# Tuning a minibinder against a Neisseria periplasmic protein

The target is a periplasmic protein from Neisseria sp. 3986, possibly a single domain of it.

Target sequence: MKKTFTALLISAAAASPLAMAKDVNIAENTSGLPAAQVENIARAAMALGAKEPLVIQKSADGVRISGSDSAVCQVKLSQDANPKILNVSCKK

Starting binder: SNLSDEEVIEIVRERVRRFIERYPEKFEDSSPSMYEFIIKFFLYEFKENGESATEETLEEYEDYLEDLLL

Here is the predicted structure of the unmutated complex.
Amino acid sequence: MKKTFTALLISAAAASPLAMAKDVNIAENTSGLPAAQVENIARAAMALGAKEPLVIQKSADGVRISGSDSAVCQVKLSQDANPKILNVSCKK
Amino acid sequence: SNLSDEEVIEIVRERVRRFIERYPEKFEDSSPSMYEFIIKFFLYEFKENGESATEETLEEYEDYLEDLLL
């Protein structure tokens, strides 16, 4: 049972069509990324201090995430169908 | 949550250090900022999930990091 930790937030989606924004408050997301990846990168930005609501926008090599507290995070992503986080950097 | 915040931080730092050392081809050239991000993300997830730092939860989170980063 190696994956029980990762099932904490996502596995209930089959019973409810609610937007994932209700667990992480995302005001706008124009990244085009899969929902699971959007949640992962949003939580990464929050871990580095960005405050909800978040705005997530596509950038040249990943996404830019803006928090309500003027925090701006750059997340560099791999070019895979299942993108991996290569780097996260935030400034306020 | 019978451990202090400082105790949890040190446990997580040690586990992250060992995690990175297991994948030297992936992380040997990583910047110090990537190391700090992994530690902060690990700690943030413990805090948000209300979990204790046990061997079981640390191993589960390491599996999550593998999916996220590797």

All structures and outcomes here are computed, not measured, and real binding may differ.

## Helices 2 and 3 against the target

Step 1 makes the binder swaps Phe37Leu and Leu68Arg. Phe37 rests against target Ala44, Leu48 and Val88; Leu68 meets target Asn40 and Ile85, hydrogen bonding to the latter backbone to backbone. Computed against the parent, the best design so far, the outcome is strongly negative for binding. No reliable pose emerges, perhaps because one hydrophobic contact shrinks and another becomes charged. The starting design stays the parent.

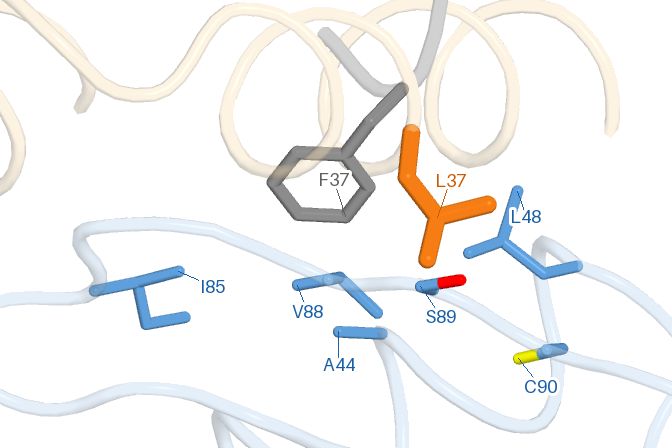
Phe37Leu overlaid on the parent's pose, old side chain gray and new orange, with target Ala44, Leu48, Ile85 and Val88 in blue. Throughout, dashed lines are the polar contacts of just the one model drawn; the text follows the consensus of the predictions, so the two can differ.

Step 2 combines Lys40Leu, Tyr61His and Leu69Tyr. The old residues touch target Leu48, Phe5 and Ile85, respectively. The predicted complex is much looser than the parent's. The binder cannot be placed with confidence, so the responsible swap is unclear.

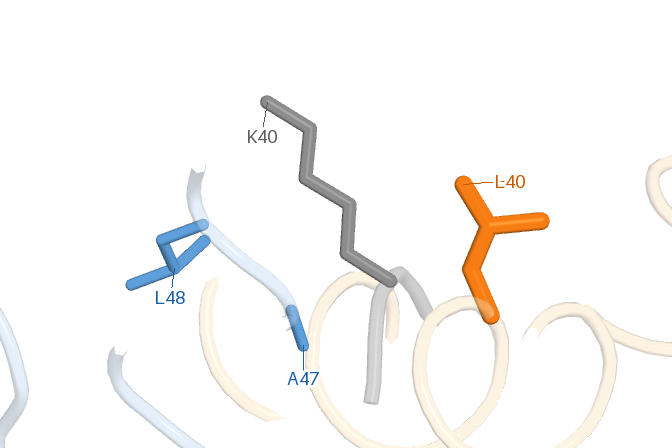
Lys40Leu overlaid on the parent's pose, near target Ala47 and Leu48.

Step 3 pairs Phe37Leu with Lys40Ala, changing two helix 2 residues that lean on target Leu48. Swap these in and the binder is expected to end up far weaker. Its position is uncertain; plausibly, the smaller side chains cover this hydrophobic patch poorly.

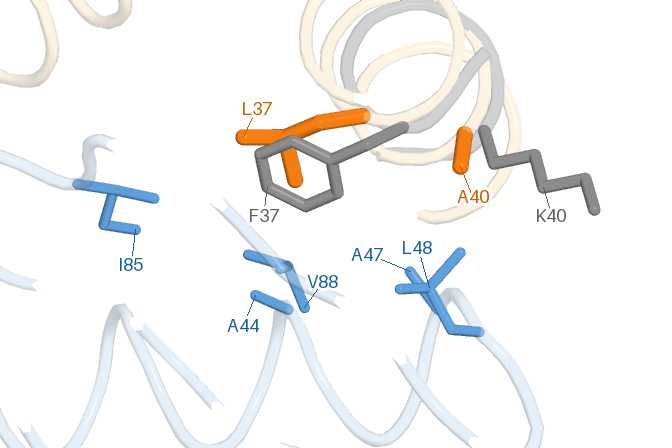
Phe37Leu and Lys40Ala overlaid on the parent's pose, near target Ala44, Leu48 and Val88.

Step 4 tries Tyr61Arg and Asp63Gly in helix 3, where the parent contacts target Phe5 and Lys2, respectively. Predicted affinity is flagged down, with no dependable pose. Losing an aromatic contact could matter, as could glycine's tendency to destabilize helices.

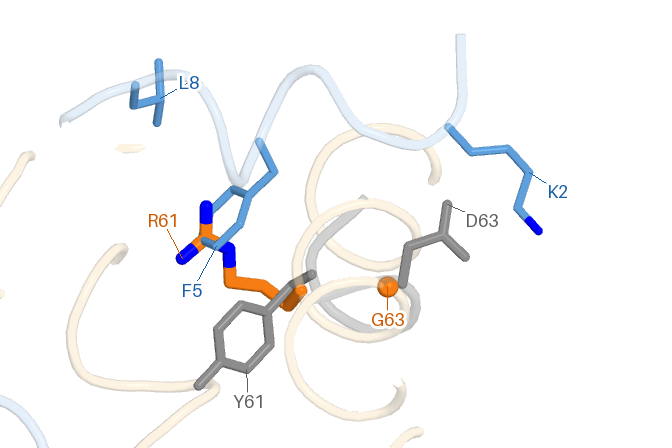
Tyr61Arg and Asp63Gly overlaid on the parent's pose, near target Lys2, Phe5 and Leu8.

Step 5 introduces Phe41Leu and Asp67His. Phe41 grazes target Ala47, and Asp67 makes a backbone hydrogen bond to target Lys84. What comes back is no real shift in predicted binding. The pose moves, Leu41 settles against target Ala47, and His67 keeps the bond, presumably because it needs no particular side chain. The parent stays.

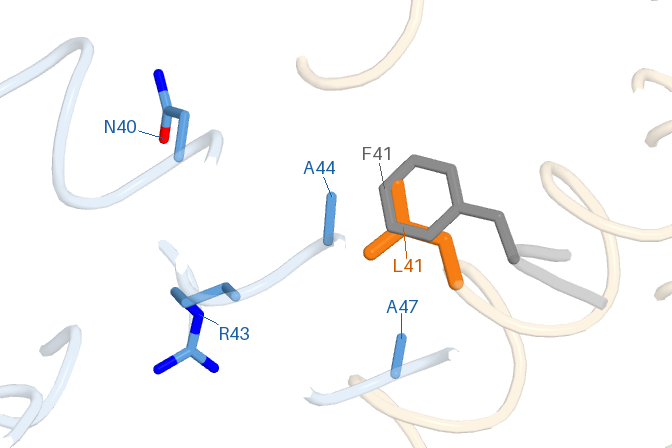
Phe41Leu beside target Asn40, Arg43, Ala44 and Ala47.

Step 6 makes Phe37Val, at the target's Ala44/Leu48/Val88 patch, and Tyr44Phe, whose original ring covers target Met46 and Ala47. The computed outcome is negative for binding, and the pose is unresolved. Valine seems the likelier cause, since it removes a whole ring while the other swap removes only a hydroxyl.

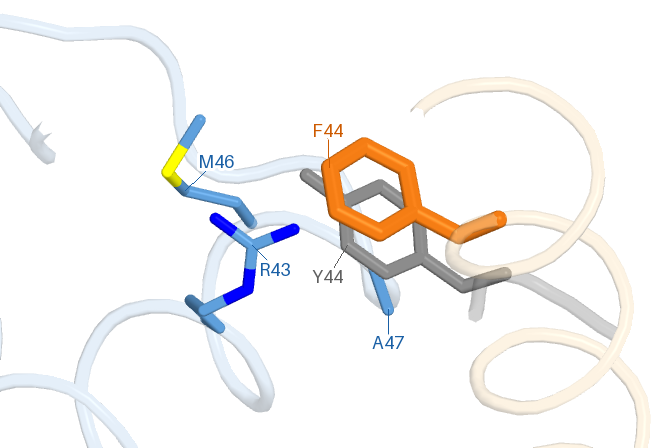
Tyr44Phe beside target Arg43, Met46 and Ala47.

Step 7 combines Lys26Asn, at a loop residue without lasting target contact, with Phe37Tyr at that same patch. The modelled complex is about as tight as the parent's, and neither swap is kept. Tyr37 retains target Ala44, Leu48 and Val88, suggesting that either aromatic ring fits.

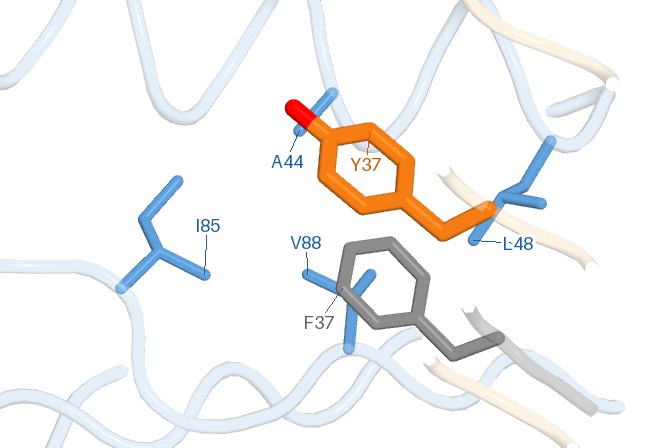
Phe37Tyr beside target Ala44, Leu48, Ile85 and Val88.

Step 8 tries Phe37Leu, Lys40Arg and Asp63Arg. The first two positions share target Leu48, and the third touches target Lys2. The binder ends up much weaker in the prediction, with no trustworthy placement. Every Phe37Leu variant has fared badly, which implicates the lost ring without isolating it.

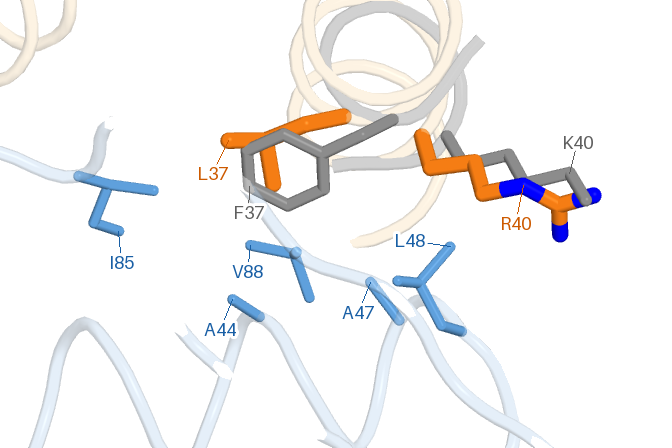
Phe37Leu and Lys40Arg overlaid on the parent's pose, near target Ala44, Leu48 and Val88.

## Helix 3 and the binder's tail

Step 9 makes Glu60Ala and Tyr64His. Both old residues touch target Phe5; Tyr64 also contacts target Thr6 and hydrogen bonds to target Asn40. Predicted affinity reads flat, so the parent stays. In a shifted pose, Ala60 only brushes target Pro17, and His64 target Asn40. The original contacts may therefore be dispensable.

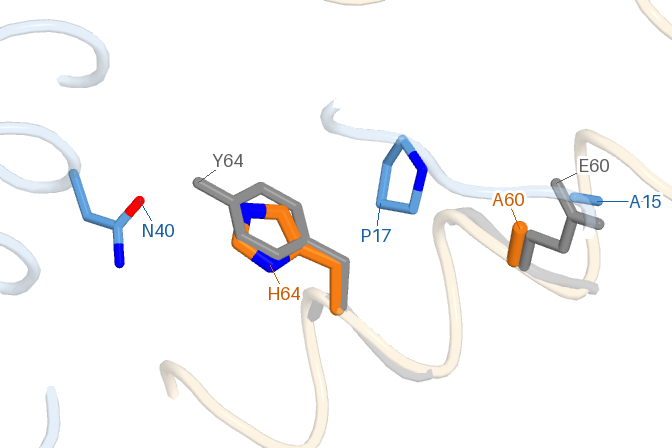
Tyr64His and Glu60Ala near target Ala15, Pro17 and Asn40, with the parent overlaid on the new pose.

Step 10 introduces Leu68Met and Leu70Val. Leu68 lies against target Asn40 and Ile85, while Leu70 skims target Lys84. The result is an improvement in predicted binding, and this becomes the parent. The pose shifts, but both positions keep their partners, including the backbone bond to target Ile85. Flexible methionine may fit better, though the contacts do not explain the gain.

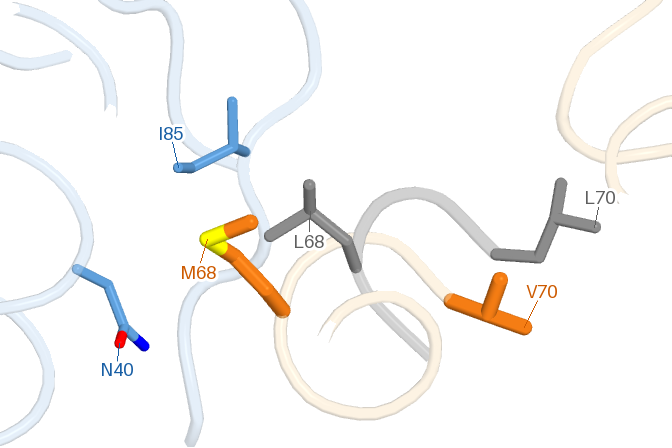
Leu68Met and Leu70Val with target Asn40 and Ile85.

Step 11 pairs Phe41Leu with Val70Lys. Phe41 now lightly touches target Arg43 and Ala47, and Val70 target Lys84. Computed against the new parent, the outcome is strongly negative, with no reliable pose. Phe41Leu was tolerated in step 5, so repulsion between Lys70 and target Lys84 is a plausible cause, although the parent also differs.

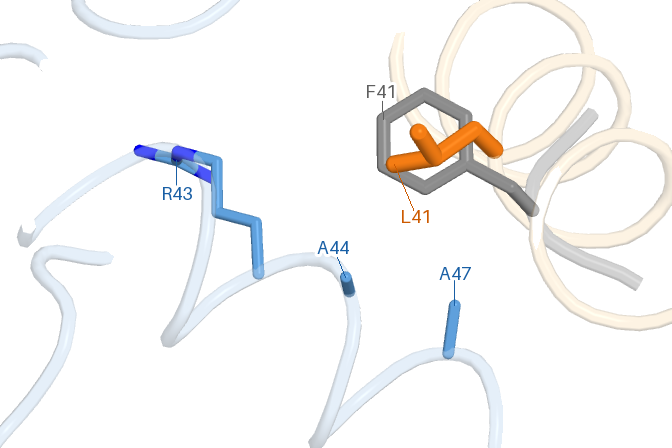
Phe41Leu beside target Arg43, Ala44 and Ala47.

## The loop after helix 1 and the helical face

Step 12 makes Val16Ala in helix 1 and Lys26Arg in the following loop; neither old residue holds a target contact. The predicted complex is far tighter, and both swaps join the parent. Ala16 makes no lasting contact, but Arg26 lies against target Leu86 and hydrogen bonds to the target backbone at Ile85 and Leu86. Its long reach and multiple hydrogen bond donors probably provide a grip that lysine and asparagine lack, though Ala16 could contribute indirectly.

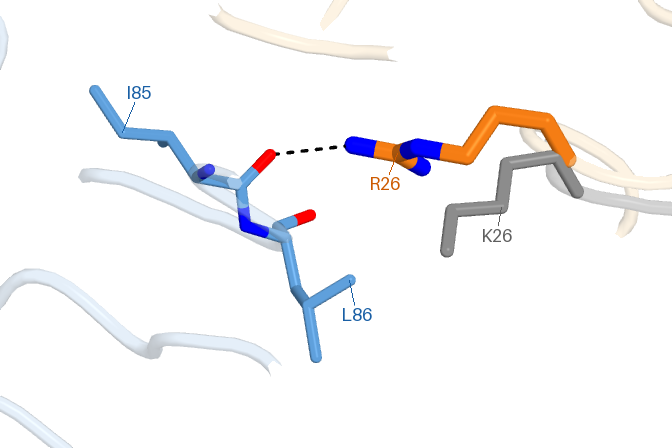
Lys26Arg beside target Ile85 and Leu86.

Step 13 combines Glu45Asp, Tyr64Glu and Met68Thr. Glu45 forms salt bridges with target Lys22 and Arg43, Tyr64 hydrogen bonds to target Asn40 and Arg43, and Met68 contacts target Asn40 and Ile85. With these swaps, the binder is expected to be much weaker. Asp45 keeps only the Arg43 bridge, Glu64 scarcely reaches target Arg43, and Thr68 keeps its contacts while adding a hydrogen bond to target Asn40. The pose moves, separating binder Phe37 from target Val88 and binder Lys40 from target Leu48. New contacts, including binder Ser31 with target Asn87, apparently cannot compensate.

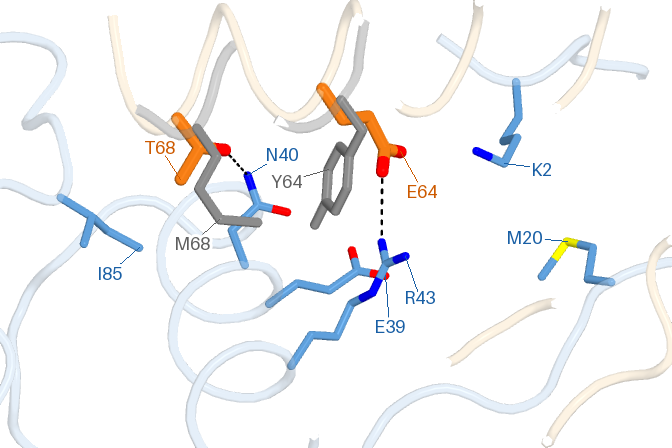
Met68Thr and Tyr64Glu near target Glu39, Asn40, Arg43 and Ile85.

Step 14 tries Tyr23Asp and Glu60Leu. Tyr23 has no persistent target partner, while Glu60 now touches target Leu18. The predicted affinity flag is sharply down. Neither new residue engages the target, and binder Arg26 loses its hold on target Ile85 and Leu86. Tyr23 may help position the loop, although the lost Glu60 contact could also matter.

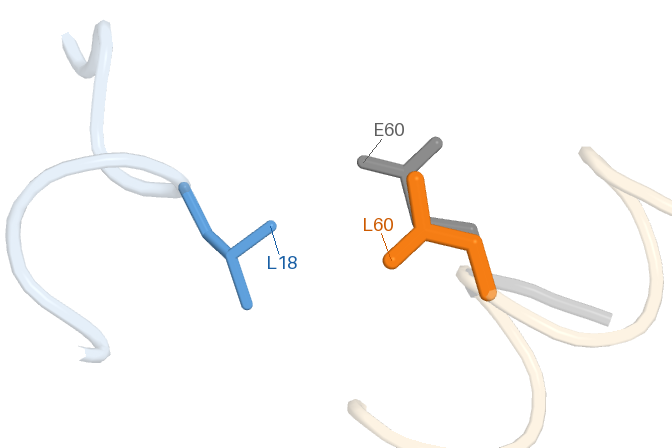
Glu60Leu with target Leu18.

Step 15 introduces Tyr44Glu and Glu66Ile. Tyr44 covers target Met46 and Ala47; Glu66 has no regular contact. What follows is a steep decline in predicted binding. The pose shifts, Glu44 retains only target Ala47, and Ile66 grazes target Lys84. A carboxylate is probably a poor replacement for a ring on this nonpolar surface.

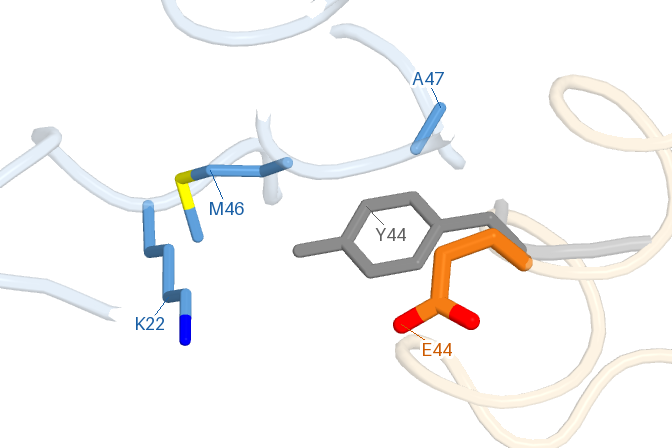
Tyr44Glu beside target Lys22, Met46 and Ala47.

Step 16 makes Glu48Lys and Glu66Gln. Glu48 just brushes target Lys22, and Glu66 is unengaged. The computed outcome is flat for binding, and the step 12 design remains the parent. Contacts at both positions are unchanged, suggesting that they are too peripheral for charge to matter much.

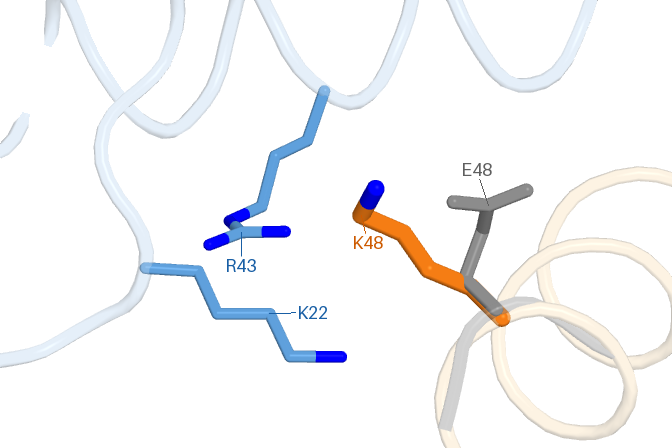
Glu48Lys near target Lys22 and Arg43.

Step 17 combines Tyr23Met, Phe37Met and Glu48Phe. Tyr23 lacks a steady partner, Phe37 covers target Ala44, Leu48 and Val88, and Glu48 skims target Lys22. The modelled complex is far looser and has no well-defined pose. This fits a need for an aromatic ring at binder position 37, but a disturbed loop is also possible.

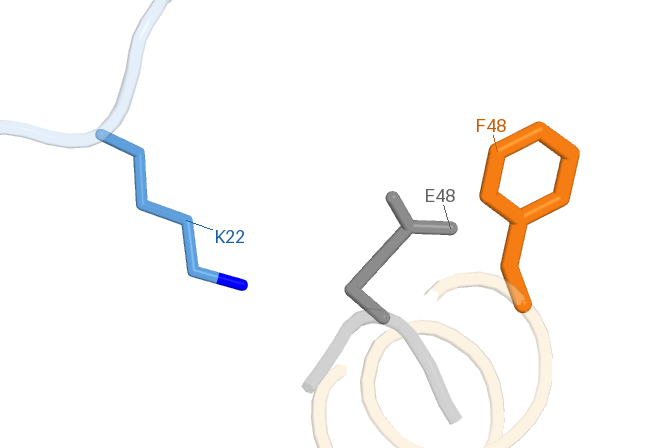
Glu48Phe overlaid on the parent's pose, near target Lys22.

Step 18 pairs Met34Val with Asp67Glu. Met34 touches target Asn87, and Asp67 has its backbone bond to target Lys84. Swap these in and the prediction is a much weaker binder. Glu67 keeps that bond, but Val34 only grazes target Leu86, and binder Arg26 loses its bond to that residue's backbone. Beta-branched valine, a poor helix former, may unsettle helix 2 and the adjoining loop.

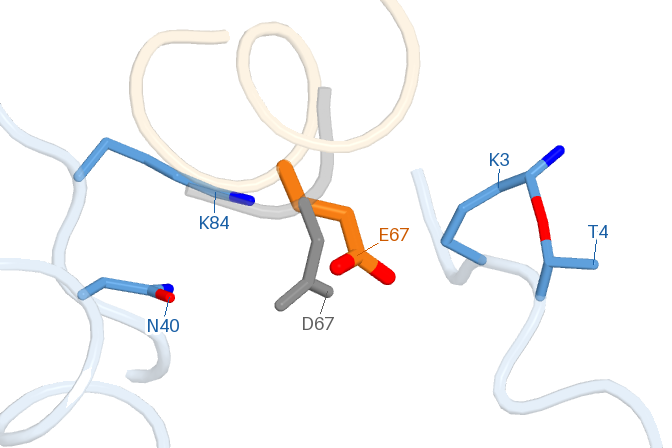
Asp67Glu near target Lys3, Thr4, Asn40 and Lys84.

Step 19 makes Glu28Lys, Ser30Asn and Tyr44Phe. Glu28 has no stable target contact, Ser30 brushes target Leu86, and Tyr44 rests on target Met46 and Ala47. Predicted affinity is flagged up, and all three swaps are kept. Asn30 hydrogen bonds to target Asn87 and the backbone of target Leu86, while binder Met34 loses its Asn87 contact. Lys28 stays unengaged, and Phe44 keeps both partners without the hydroxyl. The new amide bonds are the likeliest source of the gain, though no variant isolates them.

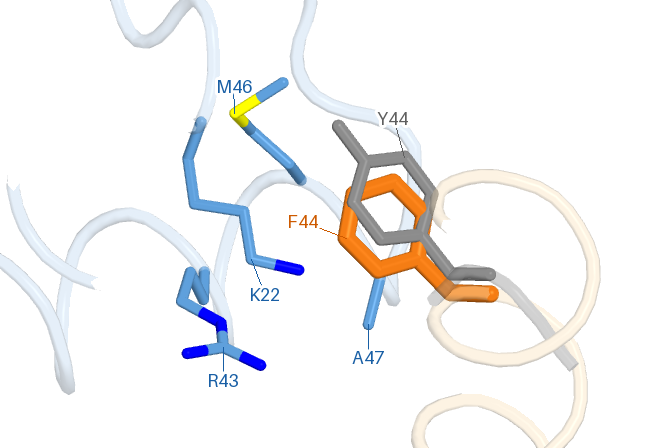
Tyr44Phe beside target Lys22, Arg43, Met46 and Ala47.

## The whole interface

The best design comes from step 19 and is predicted to bind far better than the start, in a confidently modelled pose. It carries Val16Ala, Lys26Arg, Glu28Lys, Ser30Asn, Tyr44Phe, Leu68Met and Leu70Val.

Final binder: SNLSDEEVIEIVRERARRFIERYPERFKDNSPSMYEFIIKFFLFEFKENGESATEETLEEYEDYLEDMLV

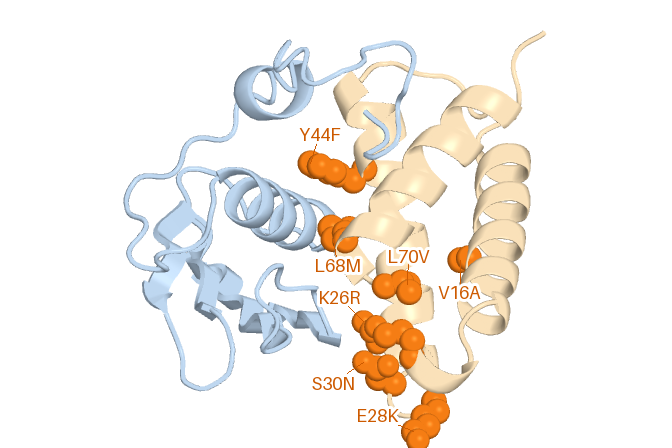
The final complex, with the target pale blue, the binder pale orange and side chains changed from the start as orange spheres.

Because swaps came in groups, individual preferences remain inferences. On the target's hydrophobic face, the predictions favor aromatic rings: Phe or Tyr at binder position 37 against target Ala44, Leu48 and Val88, and at position 44 against target Met46 and Ala47. Along target Ile85 to Asn87, they favor side chains that hydrogen bond to exposed backbone, here binder Arg26 and Asn30, possibly supported by binder Tyr23 and Met34.

Around target Asn40, Arg43 and Ile85, the favored binder has Glu45 for a salt bridge, Tyr64 for packing and hydrogen bonding, and a flexible, nonpolar Met68. Binder positions 67 and 68 add backbone bonds to target Lys84 and Ile85.

The predictions argue against nonaromatic residues at binder position 37, acidic replacements for the rings at 23, 44 and 64, positive charge at 68 or 70, and changes that dislodge Arg26 from the target backbone.